Interviewer: The starting design is an antibody Fv against a plasmid stabilization system protein from Campylobacterales.

Target: MQQTPYLSKDFLSQLDAILDFYSKDSIETTRAFYSELVERLKSISYMPYRFRKNKTINREDTRDLIFKGYVVVFRIEQDHIKILAIYKHNLTPYS

Starting design: VH: EVTLKESGPALVKPTQTLTLTCTFSGFSDSGSDITAGWIRQPPGKALEWLANISFFDEKLYNPSLKNRLTISKDTSKNQVVLTMTNMDPVDTATYYCARALGSIMDVWGQGTMVTVSS VL: DIQMTQSPSSLSASVGDRVTITCLASEDVKKRLAWYQQKPGKAPKLLIYAADRLQSGVPSRFSGSGSGTDYTLTISSLQPEDFATYYCQQRYRLSATFGGGTKVEIK

A model of the two together, with the target as the first chain:
Amino acid sequence: MQQTPYLSKDFLSQLDAILDFYSKDSIETTRAFYSELVERLKSISYMPYRFRKNKTINREDTRDLIFKGYVVVFRIEQDHIKILAIYKHNLTPYS
Amino acid sequence: EVTLKESGPALVKPTQTLTLTCTFSGFSDSGSDITAGWIRQPPGKALEWLANISFFDEKLYNPSLKNRLTISKDTSKNQVVLTMTNMDPVDTATYYCARALGSIMDVWGQGTMVTVSS
Amino acid sequence: DIQMTQSPSSLSASVGDRVTITCLASEDVKKRLAWYQQKPGKAPKLLIYAADRLQSGVPSRFSGSGSGTDYTLTISSLQPEDFATYYCQQRYRLSATFGGGTKVEIK
């Protein structure tokens, strides 16, 4: 399996908005967040089924990475990981 | 402190392919991928965005130039490379590279002037 | 594709004047808009991001405002070093788009 995931346009747009919004406080801290996120995304390819299944999509191939209060949704494909979305964890789904 | 420097030919003949290299200096030891873009400015005219490359090689191109542009990077060399095919005198411009943090282009190179003429 | 219409294309003003530059987007850009200053022979410099946030090291006489499709850069008291061209850039779509620029000349 490739270590480097493929990124969806939805994820890129969502990440861009997160970075732009939080850089208002500190560009340096936001750059550190960005760098750490990149390393965590590379790590998904190692035993990717160890991550919890996304309860909304509810598919065995679709999992969640929790990172600093964000949920990163990814799909395990045949030879790579595809990152689908990123959003704030405290955005609670209605039950 | 991160600095960027563009390098490439100052003169290109019509129909030739332009290759420009952006080299990052003072890059962080964090191991993160380079996120960068290319922007050009014809003499006396406005800035025009050309392309971005984000971490994991995700690429975005200006739709009006998409068929002529290729962006790539080599993180081991701290470089981002732009190629632009079928150069024409109207492509005469100063070419800038810039580092992106999200949608913010916070560090720019000094620019390199490329003249396209016979 | 988001088009950015910037006005005026040029203006002349005296030191101490209040200067206002406008940028109109073809659709709502959700305040994801930046302003750049470019002096002759130099690379652009980021002034304002997220429509109204001042970049570190930028003088407080610069301010940004706006929402939706209409955005404004204001220089509250023009200084001689503010002779430059100013560009807006939308940052809402991944394909960045610049405005046409506004050249500010000191009388």

How does it sit?

Designer: All structures and outcomes here are computed predictions; none come from measurements. H: and L: mark the binder's heavy and light chains, unprefixed residues are the target's, and numbering is sequential along each chain.

In CDR-H2, H:Phe55 and H:Phe56 cover a hydrophobic patch around Leu7, Val38 and Leu41. In CDR-H3, H:Leu101 rests against Arg31 and Tyr34, while H:Ser103 hydrogen-bonds to Asp20 and, through its backbone, to Asp16. The light chain meets Leu12, Ala17, Ser23 and Lys24.

Interviewer: Which direction does binding move with H:Ser103→Gly?

Designer: Downward, in the prediction. Glycine loses the hydrogen bonds to Asp16 and Asp20, and a new salt bridge from L:Arg91 to Asp16 apparently cannot compensate. The start remains the running best.

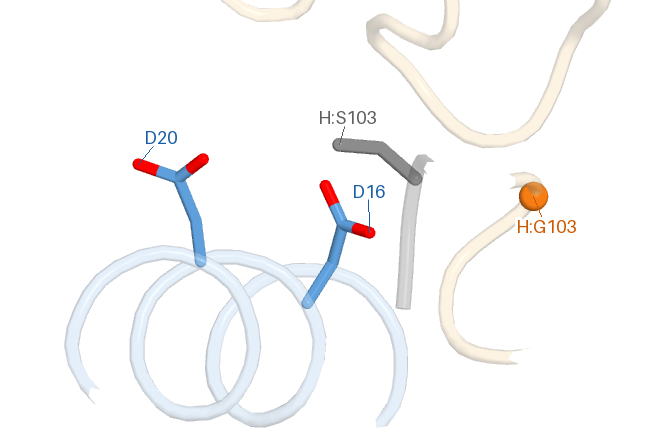
H:Ser103→Gly beside Asp16 and Asp20, with the old side chain gray, the new one orange and target residues blue. Here and below, any dashes link polar atoms that lie close in one sampled model; the text counts only contacts that most of the models share.

Interviewer: Does L:Lys30→Asn weaken or strengthen binding to the target?

Designer: Neither; predicted binding is steady. This CDR-L1 position makes no lasting target contact as either residue, which may be why its charge is dispensable.

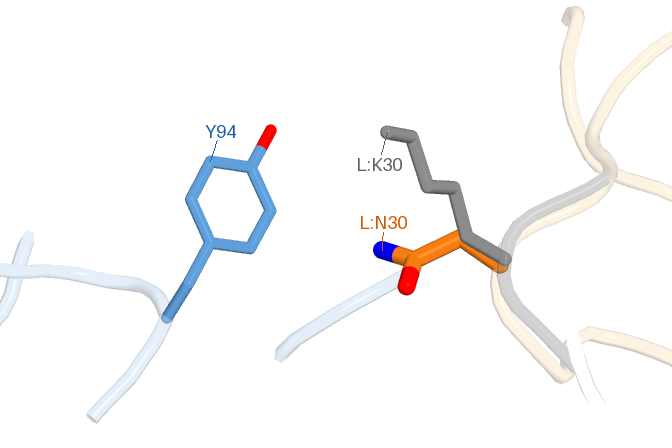
L:Lys30→Asn, shown with the target's Tyr94.

Interviewer: Does H:Phe56→Met/L:Leu94→Tyr make this binder stickier?

Designer: No, about equally sticky, as modelled. Methionine, flexible and hydrophobic, covers most of the same patch, losing Thr4. In CDR-L3, tyrosine gives up Leu12 and only grazes Lys9. Neither mutation is kept.

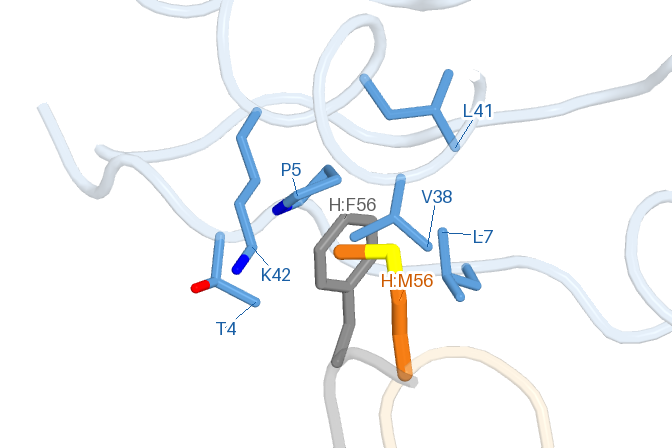
H:Phe56→Met among Thr4, Pro5, Leu7, Val38, Leu41 and Lys42.

Interviewer: Which way does binding move with L:Arg32→Lys/L:Leu94→Gln?

Designer: Nowhere; the prediction stays flat. In CDR-L1, lysine trades contact with Ala17 for salt bridges to Asp16 and Asp20. Glutamine scarcely reaches Leu12, however, and H:Thr35 and H:Ser103 lose hydrogen bonds, so gains and losses may cancel.

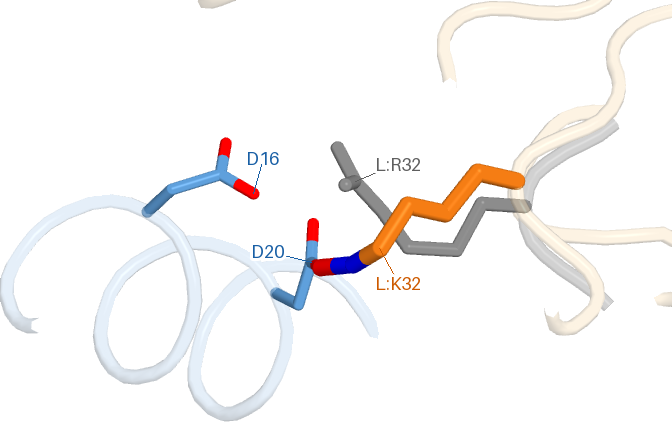
L:Arg32→Lys near Asp16 and Asp20, with the old binder laid onto the new pose.

Interviewer: Does L:Ala50→Tyr weaken or strengthen binding?

Designer: Neither, by the prediction. The larger CDR-L2 side chain reaches Asp20 and Lys24, and L:Arg91 pairs with Asp16, while H:Ser103 loses its backbone bond there. Added contact need not bring a net gain.

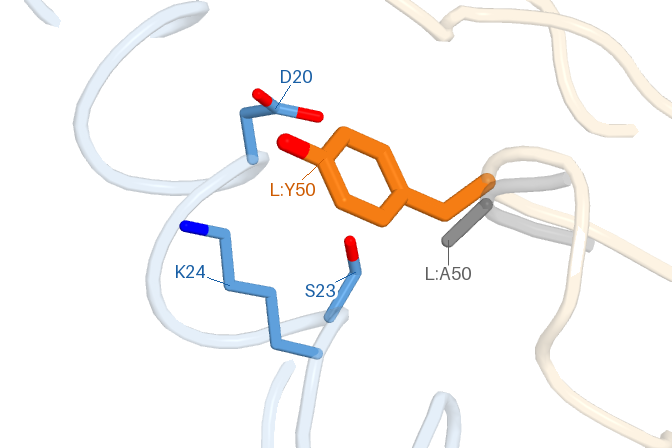
L:Ala50→Tyr near Asp20, Ser23 and Lys24, with the old binder overlaid on the new pose.

Interviewer: Does H:Gly31→His/H:Phe56→Ile make it stickier?

Designer: No, it is predicted to be less sticky. Histidine finds no stable partner. Isoleucine keeps Leu7 and Val38 but loses Thr4, Pro5, Leu41 and Lys42. Since the longer methionine is tolerated, lost reach is a plausible cause, though this trial cannot separate the mutations.

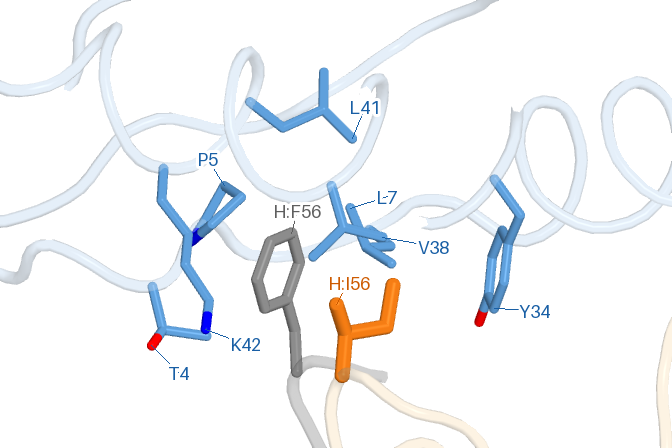
H:Phe56→Ile with Thr4, Pro5, Leu7, Val38, Leu41 and Lys42.

Interviewer: Which direction does binding move with H:Gly102→Asn?

Designer: Nowhere; computed binding stays level. Where glycine only brushes the target, asparagine hydrogen-bonds to Asp16 and leans on Leu19. Contacts lost by H:Thr35, H:Phe55 and H:Ser103 may offset that.

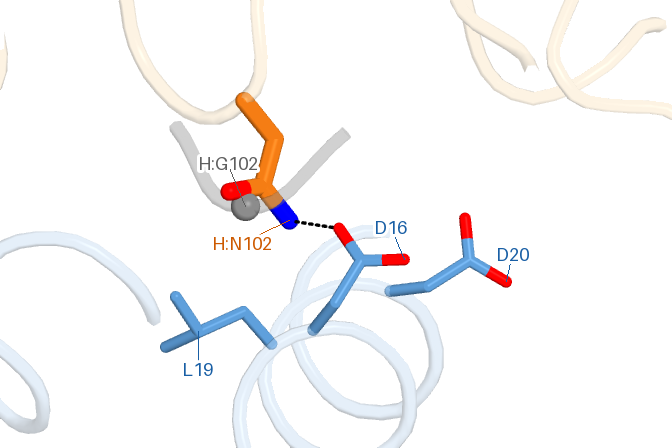
H:Gly102→Asn beside Asp16, Leu19 and Asp20.

Interviewer: Does H:Leu101→Glu weaken or strengthen binding?

Designer: It weakens predicted binding severely. The mutant cannot be placed reliably on the target, so there are no new contacts to interpret. Leucine lies against Arg31 and Tyr34, and a carboxylate may be costly to bury there, even beside an arginine.

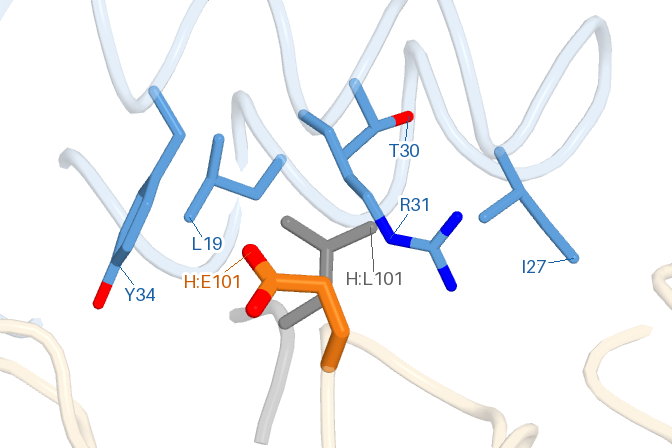
H:Leu101→Glu with Leu19, Ile27, Thr30, Arg31 and Tyr34.

Interviewer: Does H:Gly31→Thr make the binder stickier?

Designer: No, about equally sticky in the prediction. This CDR-H1 position exchanges faint contact with Glu39 for faint contact with Arg31 and Ser35, suggesting it is peripheral. The running best is still the start.

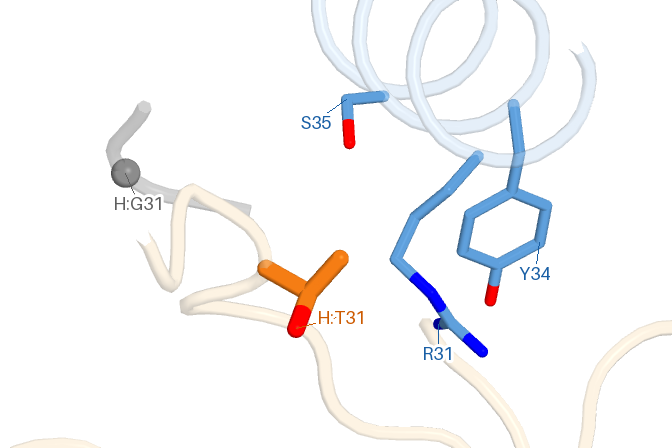
H:Gly31→Thr near Arg31, Tyr34 and Ser35, with the old binder overlaid on the new pose.

Interviewer: Which way does binding move with H:Ser54→Trp/H:Glu58→Gln?

Designer: Upward, by a large predicted margin. Serine hardly reaches Leu12, whereas tryptophan spreads across Leu12, Leu15 and Asp16. Glutamine keeps Leu7 and adds Leu12. Nearby, H:Ser103 switches its hydrogen bond from Asp20 to Asp16, and L:Arg32 bonds to the Asp16 backbone.

Covering the helix's leucines and removing a charge beside them could both help, but neither mutation is tried alone. Both enter the new running best.

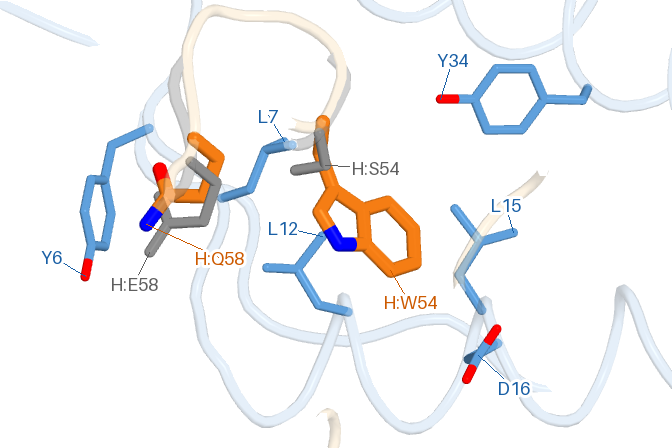
H:Ser54→Trp/H:Glu58→Gln with Tyr6, Leu7, Leu12, Leu15, Asp16 and Tyr34.

Interviewer: Does L:Arg32→Tyr weaken or strengthen that design's binding?

Designer: Neither; modelled binding holds steady. Tyrosine stays against Ala17 and Asp20 but gives up arginine's salt bridges to Asp16 and Asp20 and its hydrogen bond. Those interactions seem replaceable, perhaps because water competes for them. Arginine stays.

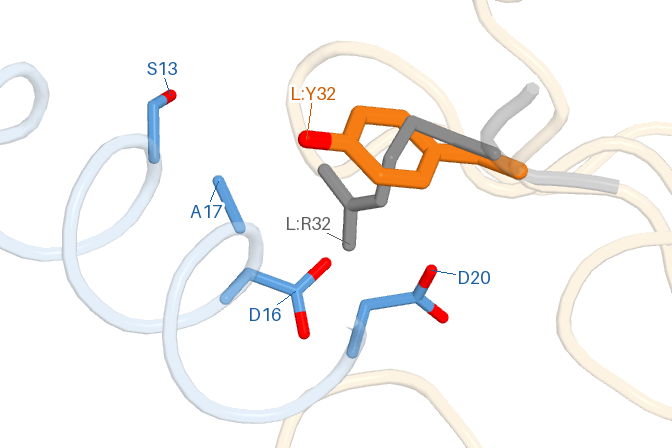
L:Arg32→Tyr beside Ser13, Asp16, Ala17 and Asp20.

Interviewer: Does H:Ser103→His make it stickier?

Designer: No, less sticky, as computed. Histidine preserves the hydrogen bonds to Asp16 and adds packing there, so the contacts do not explain the decline. The site may prefer a small polar residue.

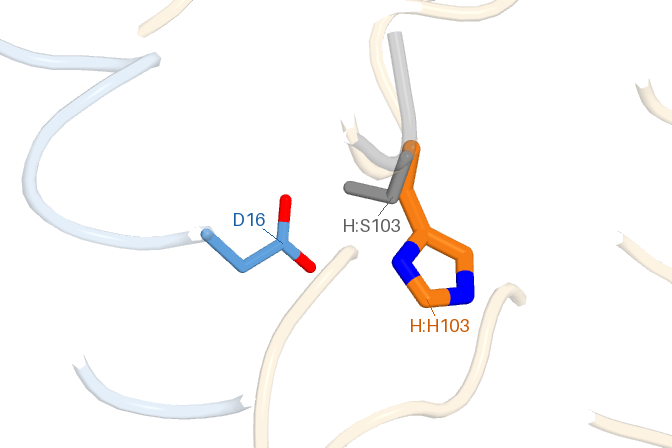
H:Ser103→His beside Asp16.

Interviewer: Which direction does binding move with H:Leu101→Asp?

Designer: Downward, according to the prediction. Aspartate forms a salt bridge with Arg31 but abandons Leu19, Thr30 and Tyr34, all touched by leucine in the running best. Together with the glutamate trial, this suggests nonpolar coverage matters more here than pairing charges.

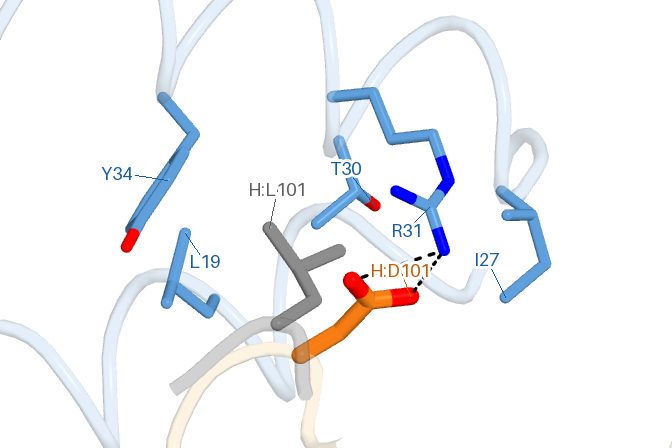
H:Leu101→Asp among Leu19, Ile27, Thr30, Arg31 and Tyr34.

Interviewer: Does H:Trp54→Phe/H:Ser103→Gly weaken or strengthen binding?

Designer: It weakens modelled binding. The smaller ring holds Leu12 but loses Leu15 and Asp16. Glycine retains only the backbone bond to Asp16, and L:Arg32 lets go of that residue. Either mutation could contribute, and since glycine alone is unfavorable in the starting design, the ring's share is uncertain.

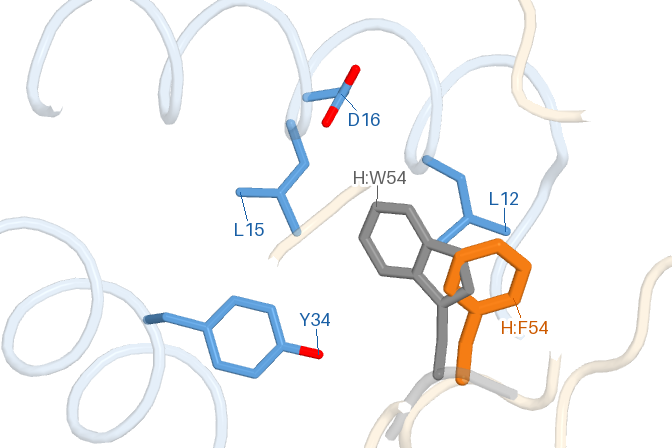
H:Trp54→Phe with Leu12, Leu15, Asp16 and Tyr34.

Interviewer: Does H:Phe55→Pro make the binder stickier?

Designer: Yes, it is predicted to be stickier. Proline keeps Tyr34 and Val38 but loses Leu7, Phe11, Leu15 and Leu41, while H:Gln58 picks up Tyr6. These contacts do not readily explain the gain. Proline restricts the backbone and might hold the loop in a useful shape beside H:Trp54. It joins the running best.

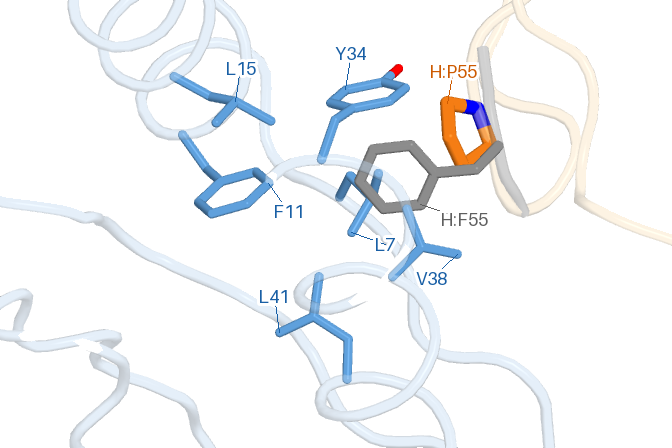
H:Phe55→Pro among Leu7, Phe11, Leu15, Tyr34, Val38 and Leu41.

Interviewer: Which way does binding move with H:Ile104→Arg/H:Asp106→Tyr?

Designer: Nowhere; expected binding stays flat. In CDR-H3, arginine turns a glancing contact into a salt bridge with Asp20, while tyrosine keeps Ile27 but forfeits aspartate's bridge to Arg31. The exchange may simply balance, and neither mutation is kept.

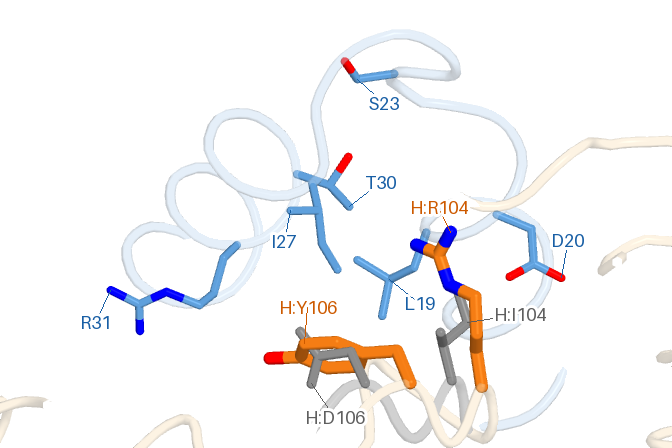
H:Ile104→Arg/H:Asp106→Tyr with Leu19, Asp20, Ser23, Ile27, Thr30 and Arg31.

Interviewer: Which design is best overall?

Designer: The one carrying H:Ser54→Trp/H:Phe55→Pro/H:Glu58→Gln. Its predicted binding is far better than the start's, and its interface is modelled with confidence.

Final design: VH: EVTLKESGPALVKPTQTLTLTCTFSGFSDSGSDITAGWIRQPPGKALEWLANIWPFDQKLYNPSLKNRLTISKDTSKNQVVLTMTNMDPVDTATYYCARALGSIMDVWGQGTMVTVSS VL: DIQMTQSPSSLSASVGDRVTITCLASEDVKKRLAWYQQKPGKAPKLLIYAADRLQSGVPSRFSGSGSGTDYTLTISSLQPEDFATYYCQQRYRLSATFGGGTKVEIK

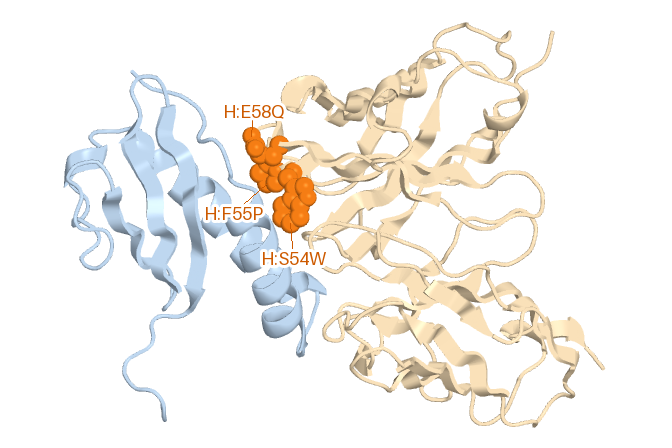
The whole final complex, with the target pale blue, the binder pale orange and side chains that differ from the start as orange spheres.

Interviewer: What does this target want from a binder?

Designer: The predictions favor broad coverage of its hydrophobic surface by CDR-H2. That means a large aromatic at H:54 over Leu12, together with neutral glutamine at H:58 against Tyr6 and Leu7. Alongside these, they favor proline at H:55 and a hydrophobic side chain at H:56 long enough to reach Leu41 and Lys42.

In CDR-H3, they favor nonpolar leucine at H:101, among Leu19, Ile27, Thr30, Arg31 and Tyr34, and small, polar serine at H:103, bonded to Asp16. Salt bridges from L:Arg32, L:Arg91 and H:Asp106 surround this core, though trials that add or exchange such bridges bring no clear predicted gain from them.

The predictions argue against acids at H:101, glycine or histidine at H:103 and, less certainly, reduced reach at H:54 or H:56. Above all, they discourage giving up the nonpolar fit of H:Leu101 for a salt bridge.